How can a small protein grip a surface that mixes an exposed strand edge, aromatic rings and acidic side chains? It must cover nonpolar atoms while finding partners for polar groups that lose their water. Here the target is a helix-turn-helix domain protein from Symmachiella, and the design is a 69-residue minibinder.

Target: MKTYEFTLFIDGMTESTDEFANAMFEAGCDDGTCGSSCGRVFIAFDREADSFLEAVLSAISDVHRGGYQVWRIDEADQVTQSDIARRLSVSRQMVHQYVSGQRGPGDFPPPMSDTKSGQKLWSWGEVAEWLHVNNFLDEEIVEQSSIINVINSFLSIRREEGLKPQLVKTIRKAVLS

Starting binder: MRITLSPEELAEILKSPNVFSFVISLQSIAKALRKYANELDVGSPEPYVFEFQTEDGEDYTFYVWKRRK

Structure prediction before any mutation:
């Protein structure tokens, strides 16, 4: 078994309360630290499990059993070059070399968007896959990113099903048939 | 037990002079506070509730139990 670190954001709350924290502790989230900041409520987990997937799924189950809903796993897919450098524990110059084609095979993923200030943003999922295919990134990190993206997509769809059930039904029929 | 941390106390707990930095993740803060709570006065009940403000003025609250079930 390994220890996996991840943070879950909690839906429907703007401030962590004694009631919430106690409910999480009793529901089996005693390996989690509840908190809040800037109107966001979270639990920072340090969970032992046989896999990252098992760790995250069991944590989500525990939160739901405690009477609360998970909004999302904390990991933004839109990243700057500085974010990429940070996640890889490398210099920003090295990331720039990959982006410019000076390092690697030269087909680094294009940016998906610009910020208002002109700062470019990449998809971490695309960057991680590129790094993995070119043997620059551990397969486990790519898998964890994929797991997070899939789970967050399901959580988002579930929330939209509750808000706009007919819209989701129409789209699902057309897109996922 | 509720504890309001000063910037100096927070910096010591995190082992970092730059506690307003976006480099310090929620995970890192949680781990440091759990370690600190385990070193605090023996016999204090309940979750320790740490409250503090970063230099950017962002308020944080963390609920920490010293022991796991």
């Amino acid at each position: 078994m390994k220890t996996y670190e991840f943070t879950l954001f909690i839906d429907g709350m703007t401030e962590s309360t004694d009631e919430f924290a106690n409910a999480m502790f009793e529901a089996g989230c005693d390996d989690g630290t509840c908190g809040s900041s800037c109107g966001r409520v979270f639990i920072a987990f340090d969970r032992e499990a046989d896999s990252f997937l098992e760790a995250v799924l069991s944590a989500i189950s525990d939160v739901h059993r405690g009477g609360y809903q998970v909004w999302r796993i904390d990991e933004a897919d839109q990243v700057t070059q500085s974010d990429i450098a940070r996640r890889l524990s490398v210099s920003r110059q090295m990331v720039h070399q990959y982006v410019s084609g000076q390092r690697g095979p030269g087909d680094f993923p294009p940016p998906m968007s610009d910020t208002k200030s002109g700062q470019k943003l990449w998809s971490w999922g695309e960057v991680a896959e590129w790094l993995h295919v070119n043997n620059f990134l551990d397969e486990e990190i790519v898998e964890q990113s994929s797991i997070i993206n899939v789970i967050n997509s399901f959580l988002s769809i579930r929330r939209e099903e509750g808000l706009k059930p007919q819209l989701v039904k129409t789209i699902r029929k057309a897109v996922l048939s | 037990m509720r504890i309001t941390l000063s910037p100096e106390e927070l910096a010591e707990i995190l082992k970092s002079p730059n506690v307003f930095s976006f480099v310090i993740s929620l995970q890192s803060i949680a781990k440091a506070l759990r370690k600190y709570a385990n070193e605090l006065d023996v016999g204090s009940p309940e979750p320790y509730v740490f409250e503090f403000q970063t230099e950017d003025g962002e308020d944080y609250t963390f609920y920490v139990w010293k022991r796991r079930k």

All complexes here are modelled, and the binding outcomes are predicted from them rather than measured. Each mutant makes replacements in the current lead, initially the starting binder.

Problem. Does F62H make this a better binder?

Solution. No, it is predicted to be worse. Phe62, on the binder's third strand, rests against target Thr33 and Phe42. Histidine may be too polar there, though the mutant yields no reliable pose to inspect. Phe62 stays.

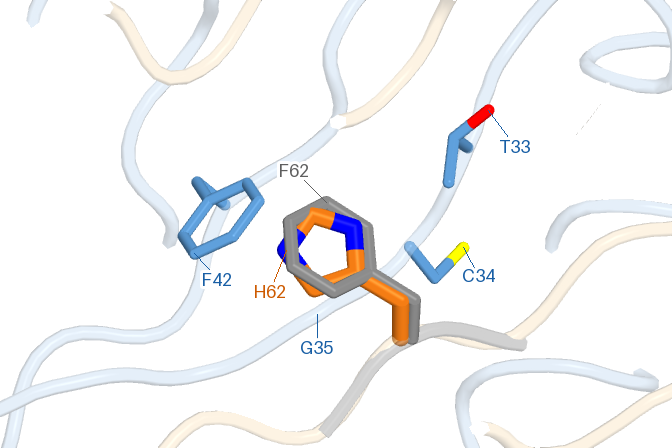
F62H near target Thr33 and Phe42, with the old side chain gray, the new orange and target residues blue. The close-ups each come from a single predicted structure, whose polar contacts are dashed; the text goes by what most predictions agree on, which may be fewer bonds.

Problem. Judge W65P: does binding drop?

Solution. Yes, predicted binding drops. The binder's loop residue Trp65 covers Ala21, Asn22 and Phe25 on a target helix. Proline removes that broad ring and constrains the backbone, either of which might explain why the mutant cannot be placed confidently. It is discarded.

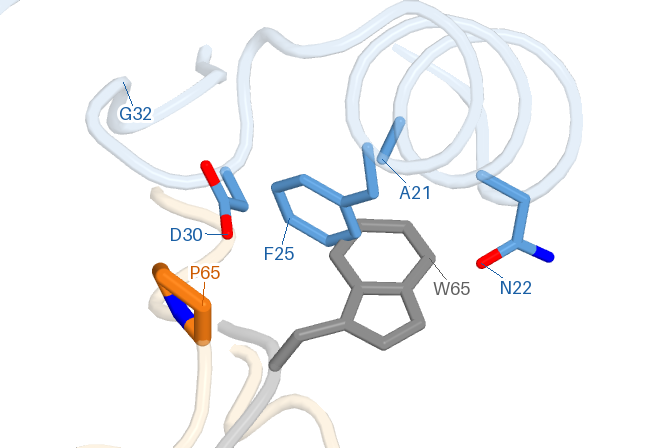
W65P beside target Ala21, Asn22 and Phe25.

Problem. What is the binding consequence of L26V, R34Q and R68A?

Solution. Essentially unaltered predicted binding, so the current lead stands. On the binder's second helix, Val26 still meets target Phe42, while Gln34 loses arginine's hydrogen bond to target Thr33 and salt bridge to Asp46. Loop residue Ala68 leaves target Asp31. Binder Arg67 picks up all these lost partners, which may compensate.

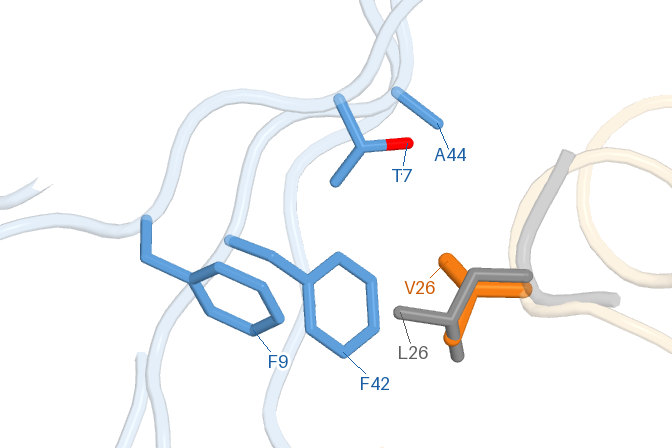
L26V with target Thr7, Phe9, Phe42 and Ala44.

Problem. Up, down or flat: how does W65Y affect binding?

Solution. Up, in the prediction, making this the current lead. Tyrosine keeps a ring against target Phe25, gives up Ala21 and hydrogen-bonds to Asn22. That bond may outweigh the lost packing, which includes binder Gln27 against target Phe6.

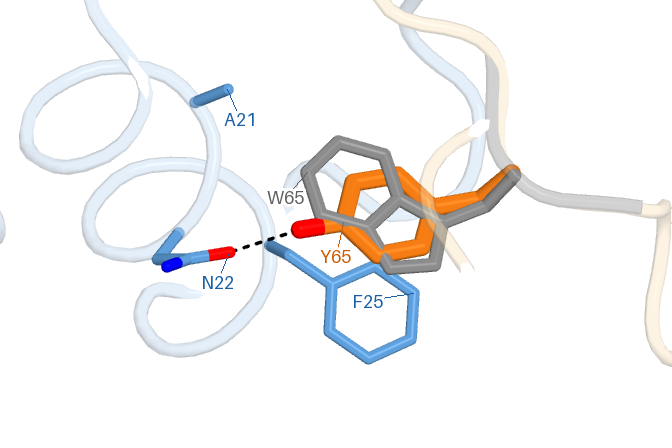
W65Y near target Ala21, Asn22 and Phe25, with the old binder overlaid on the new pose.

Problem. Gain, loss or no change from R34K, E58Y and F62N?

Solution. A large predicted loss, and none is kept. Lys34 retains the salt bridge to target Asp46 but loses the Thr33 hydrogen bond. Strand residue Tyr58 meets target Cys38, as glutamate does. Asn62 only grazes target Phe42, so the missing phenyl ring is a plausible cause, though not an isolated one.

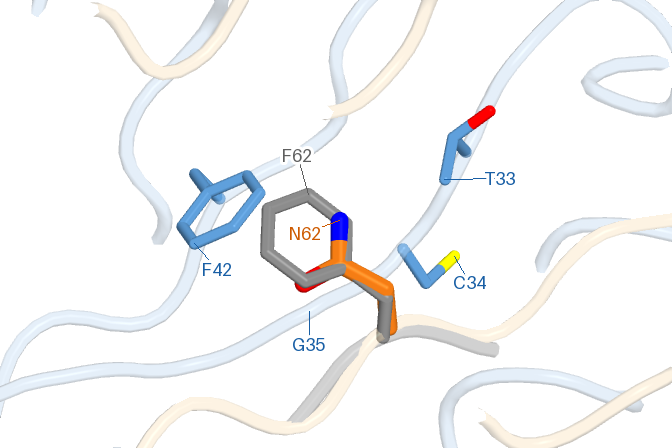
F62N among target Thr33, Cys34, Gly35 and Phe42.

Problem. Do L26A, F62A and V64P make a better binder?

Solution. No, a far worse one by prediction, with no dependable pose. The alanines remove side chains that cover target Phe42 and, for Leu26, Phe9. Binder Val64 merely brushes target Thr33, but proline could distort its strand. The current lead stays.

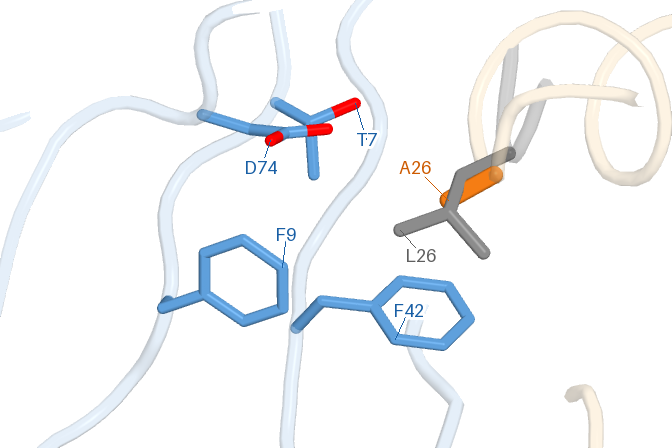
L26A near target Thr7, Phe9 and Phe42.

Problem. Judge S25D, S28E and Y63H: does binding drop?

Solution. No, predicted binding climbs, and all three carry forward. Like tyrosine, strand residue His63 pairs with the backbone of target Cys34 and hydrogen-bonds to Asp18, but it adds a bond to Ser16. That may help, although the replacements share the credit. Loop residue Asp25, like serine, has no lasting partner here, and helix position 28 goes from no steady contact to placing a like charge near target Glu5.

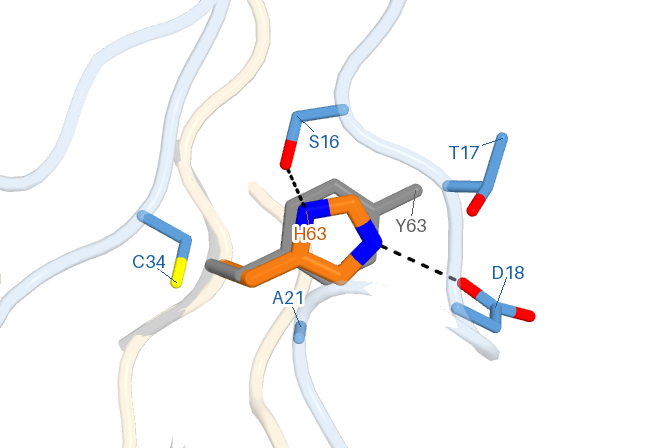
Y63H with target Ser16, Thr17, Asp18, Ala21 and Cys34.

Problem. What is the binding consequence of L26I, Y60W and Y65W?

Solution. Enhanced predicted binding, and this becomes the current lead. Ile26 reaches target Thr7 and Phe9 as well as Phe42. On the strand, Tyr60 only leans on target Ser37, whereas Trp60 also hydrogen-bonds to it and meets Phe42. Restored Trp65 covers target Asn22 alongside Phe25. Fuller packing probably underlies their joint gain.

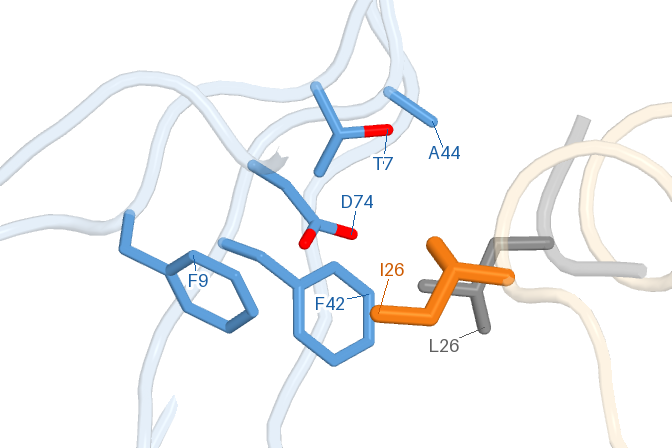
L26I beside target Thr7, Phe9, Phe42 and Ala44.

Problem. Up, down or flat: what does F22W do to binding?

Solution. Flat, as computed, so it is not adopted. Binder Phe22 sits in a loop and just skims target Ser117, while tryptophan finds no regular partner. The position seems peripheral.

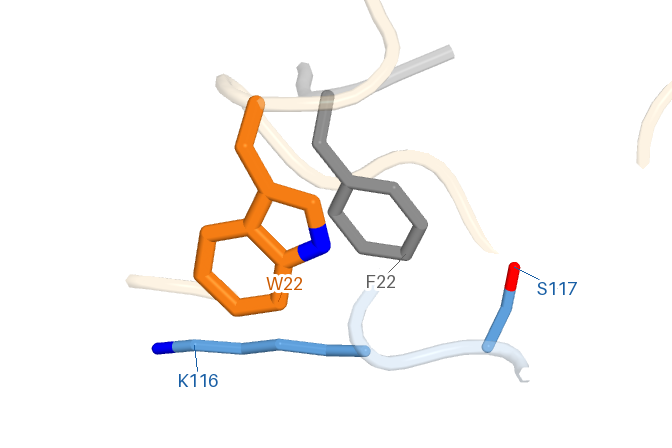
F22W with target Lys116 and Ser117.

Problem. Gain, loss or no change from D25Y?

Solution. A predicted loss. In the current lead, binder Asp25 now forms a salt bridge with target Arg86. Tyrosine trades this for glancing contact with target Thr80, Asp83 and Gln119, apparently a poor exchange. Asp25 stays.

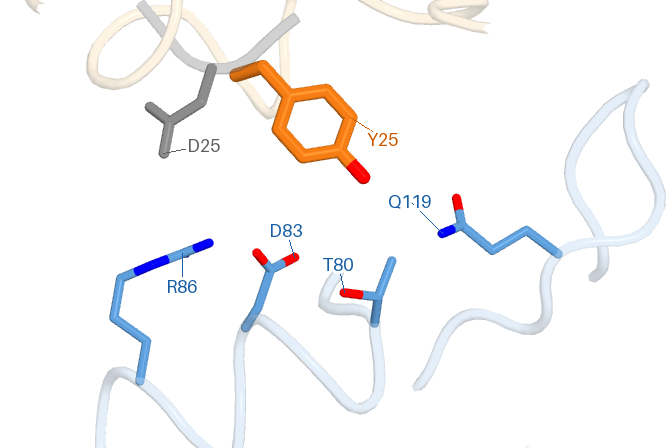
D25Y near target Thr80, Asp83, Arg86 and Gln119.

Problem. Do W60D, H63E and K69Q improve the binder?

Solution. No, it is predicted to be far worse and is set aside. Asp60 still bonds to target Ser37 but leaves Phe42. Glu63 keeps the backbone pairing, yet loses histidine's side-chain hydrogen bonds and probably repels target Asp18. At the binder's end, Gln69 loses lysine's hold on target Asp30.

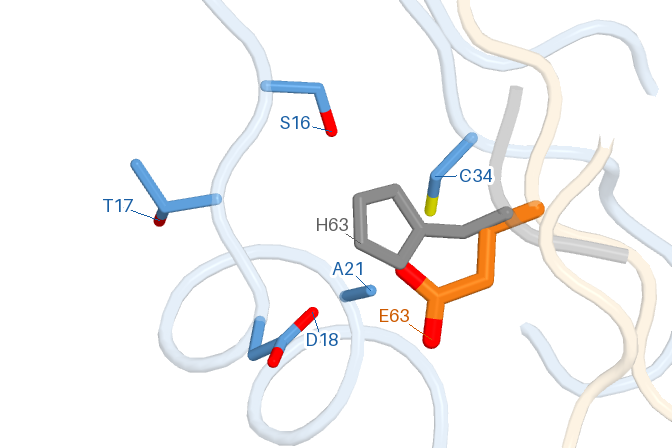
H63E beside target Ser16, Asp18, Ala21 and Cys34.

Problem. Judge E58I: does binding drop?

Solution. No, predicted binding holds steady, and the current lead remains. Isoleucine lies against target Cys38 without glutamate's hydrogen bond to Ser37. That bond may be worth little because water competes for it.

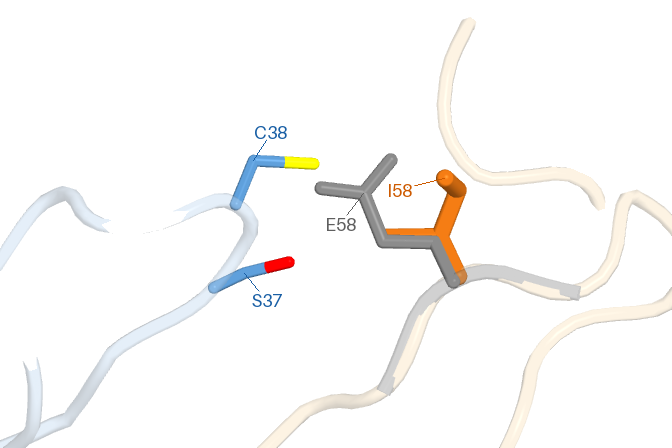
E58I with target Ser37 and Cys38.

Problem. What is the binding consequence of E28P, W60M and H63N?

Solution. Greatly reduced predicted binding, so none is retained. Met60 loses target Phe42 and the Ser37 hydrogen bond. Asn63 still bonds to target Ser16 but no longer to Asp18. Binder Glu28 scarcely meets target Arg86, yet proline may disturb its helix, and the nearby Asp25 salt bridge disappears. Any of these could contribute.

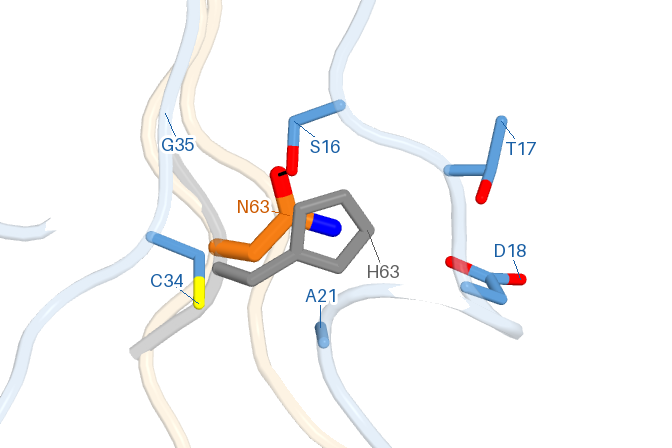
H63N among target Ser16, Asp18, Ala21 and Cys34.

Problem. Up, down or flat: how do P47V, W65Y and R68S affect binding?

Solution. Down, by prediction, leaving the current lead in place. Loop position 47 loses only a faint touch on target Asn22. Tyr65 keeps target Phe25 and bonds to the backbone of Ala21 and Asn22. Ser68 abandons target Asp31 and the Asp46 salt bridge, while binder Lys69 releases Asp30. Since W65Y alone helps in an earlier background, the loosened tail is the likelier cause.

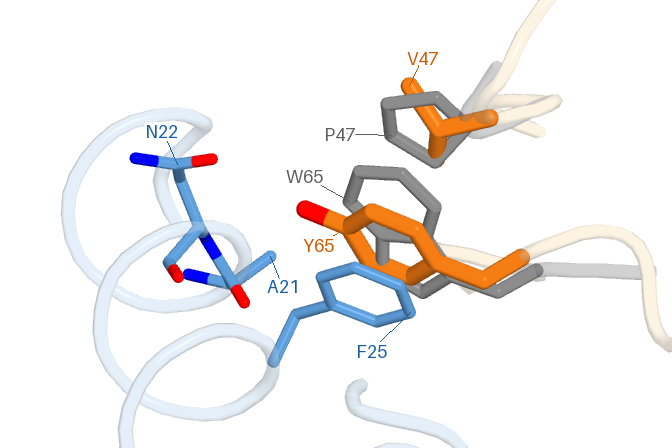
W65Y and P47V near target Ala21, Asn22 and Phe25.

Problem. Gain, loss or no change from K31Q, E58D and R68A?

Solution. A large predicted loss, and the mutant is dropped. Helix residue Gln31 forfeits the salt bridge to target Glu5, and Ala68 the one to Asp46. Asp58 keeps target Cys38 but loses the Ser37 bond. Removing positive charge probably matters, and this time binder Arg67 gains no compensating contacts.

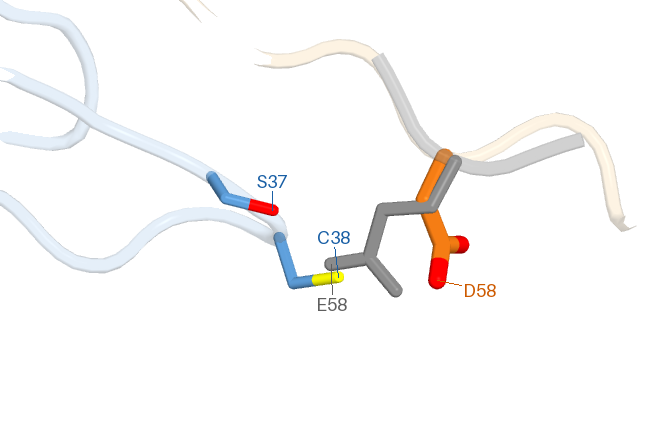
E58D beside target Ser37 and Cys38.

The best design carries S25D, L26I, S28E, Y60W and Y63H, and is predicted to bind far better than the start.

Final binder: MRITLSPEELAEILKSPNVFSFVIDIQEIAKALRKYANELDVGSPEPYVFEFQTEDGEDWTFHVWKRRK

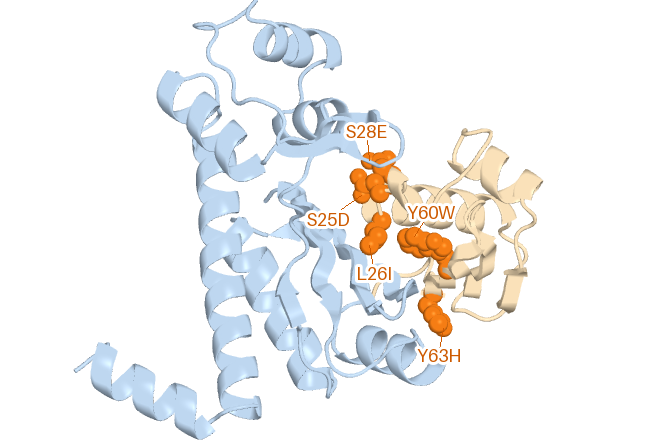
The final complex, with the target pale blue, the binder pale orange and side chains that differ from the start as orange spheres.

The predictions favor a binder strand whose backbone, at positions 61 and 63, pairs with target Ser36 and Cys34. Around target Phe42 they favor substantial nonpolar side chains: binder Ile26, Trp60 and Phe62. Binder position 63 suits a hydrogen-bonding ring facing target Ser16 and Asp18, and position 65 an aromatic ring against target Phe25. Binder Gln27, never varied, hydrogen-bonds to the target's strands.

Around this core, the predictions favor complementary charges, with binder Asp25, Lys31 and Arg68 opposite target Arg86, Glu5 and Asp46. Binder positions 22 and 58 tolerate some change. The predictions argue against small or polar residues at 62, proline at 65, an acid at 63 and uncompensated loss of salt bridges, although several of these lessons rest on combined replacements.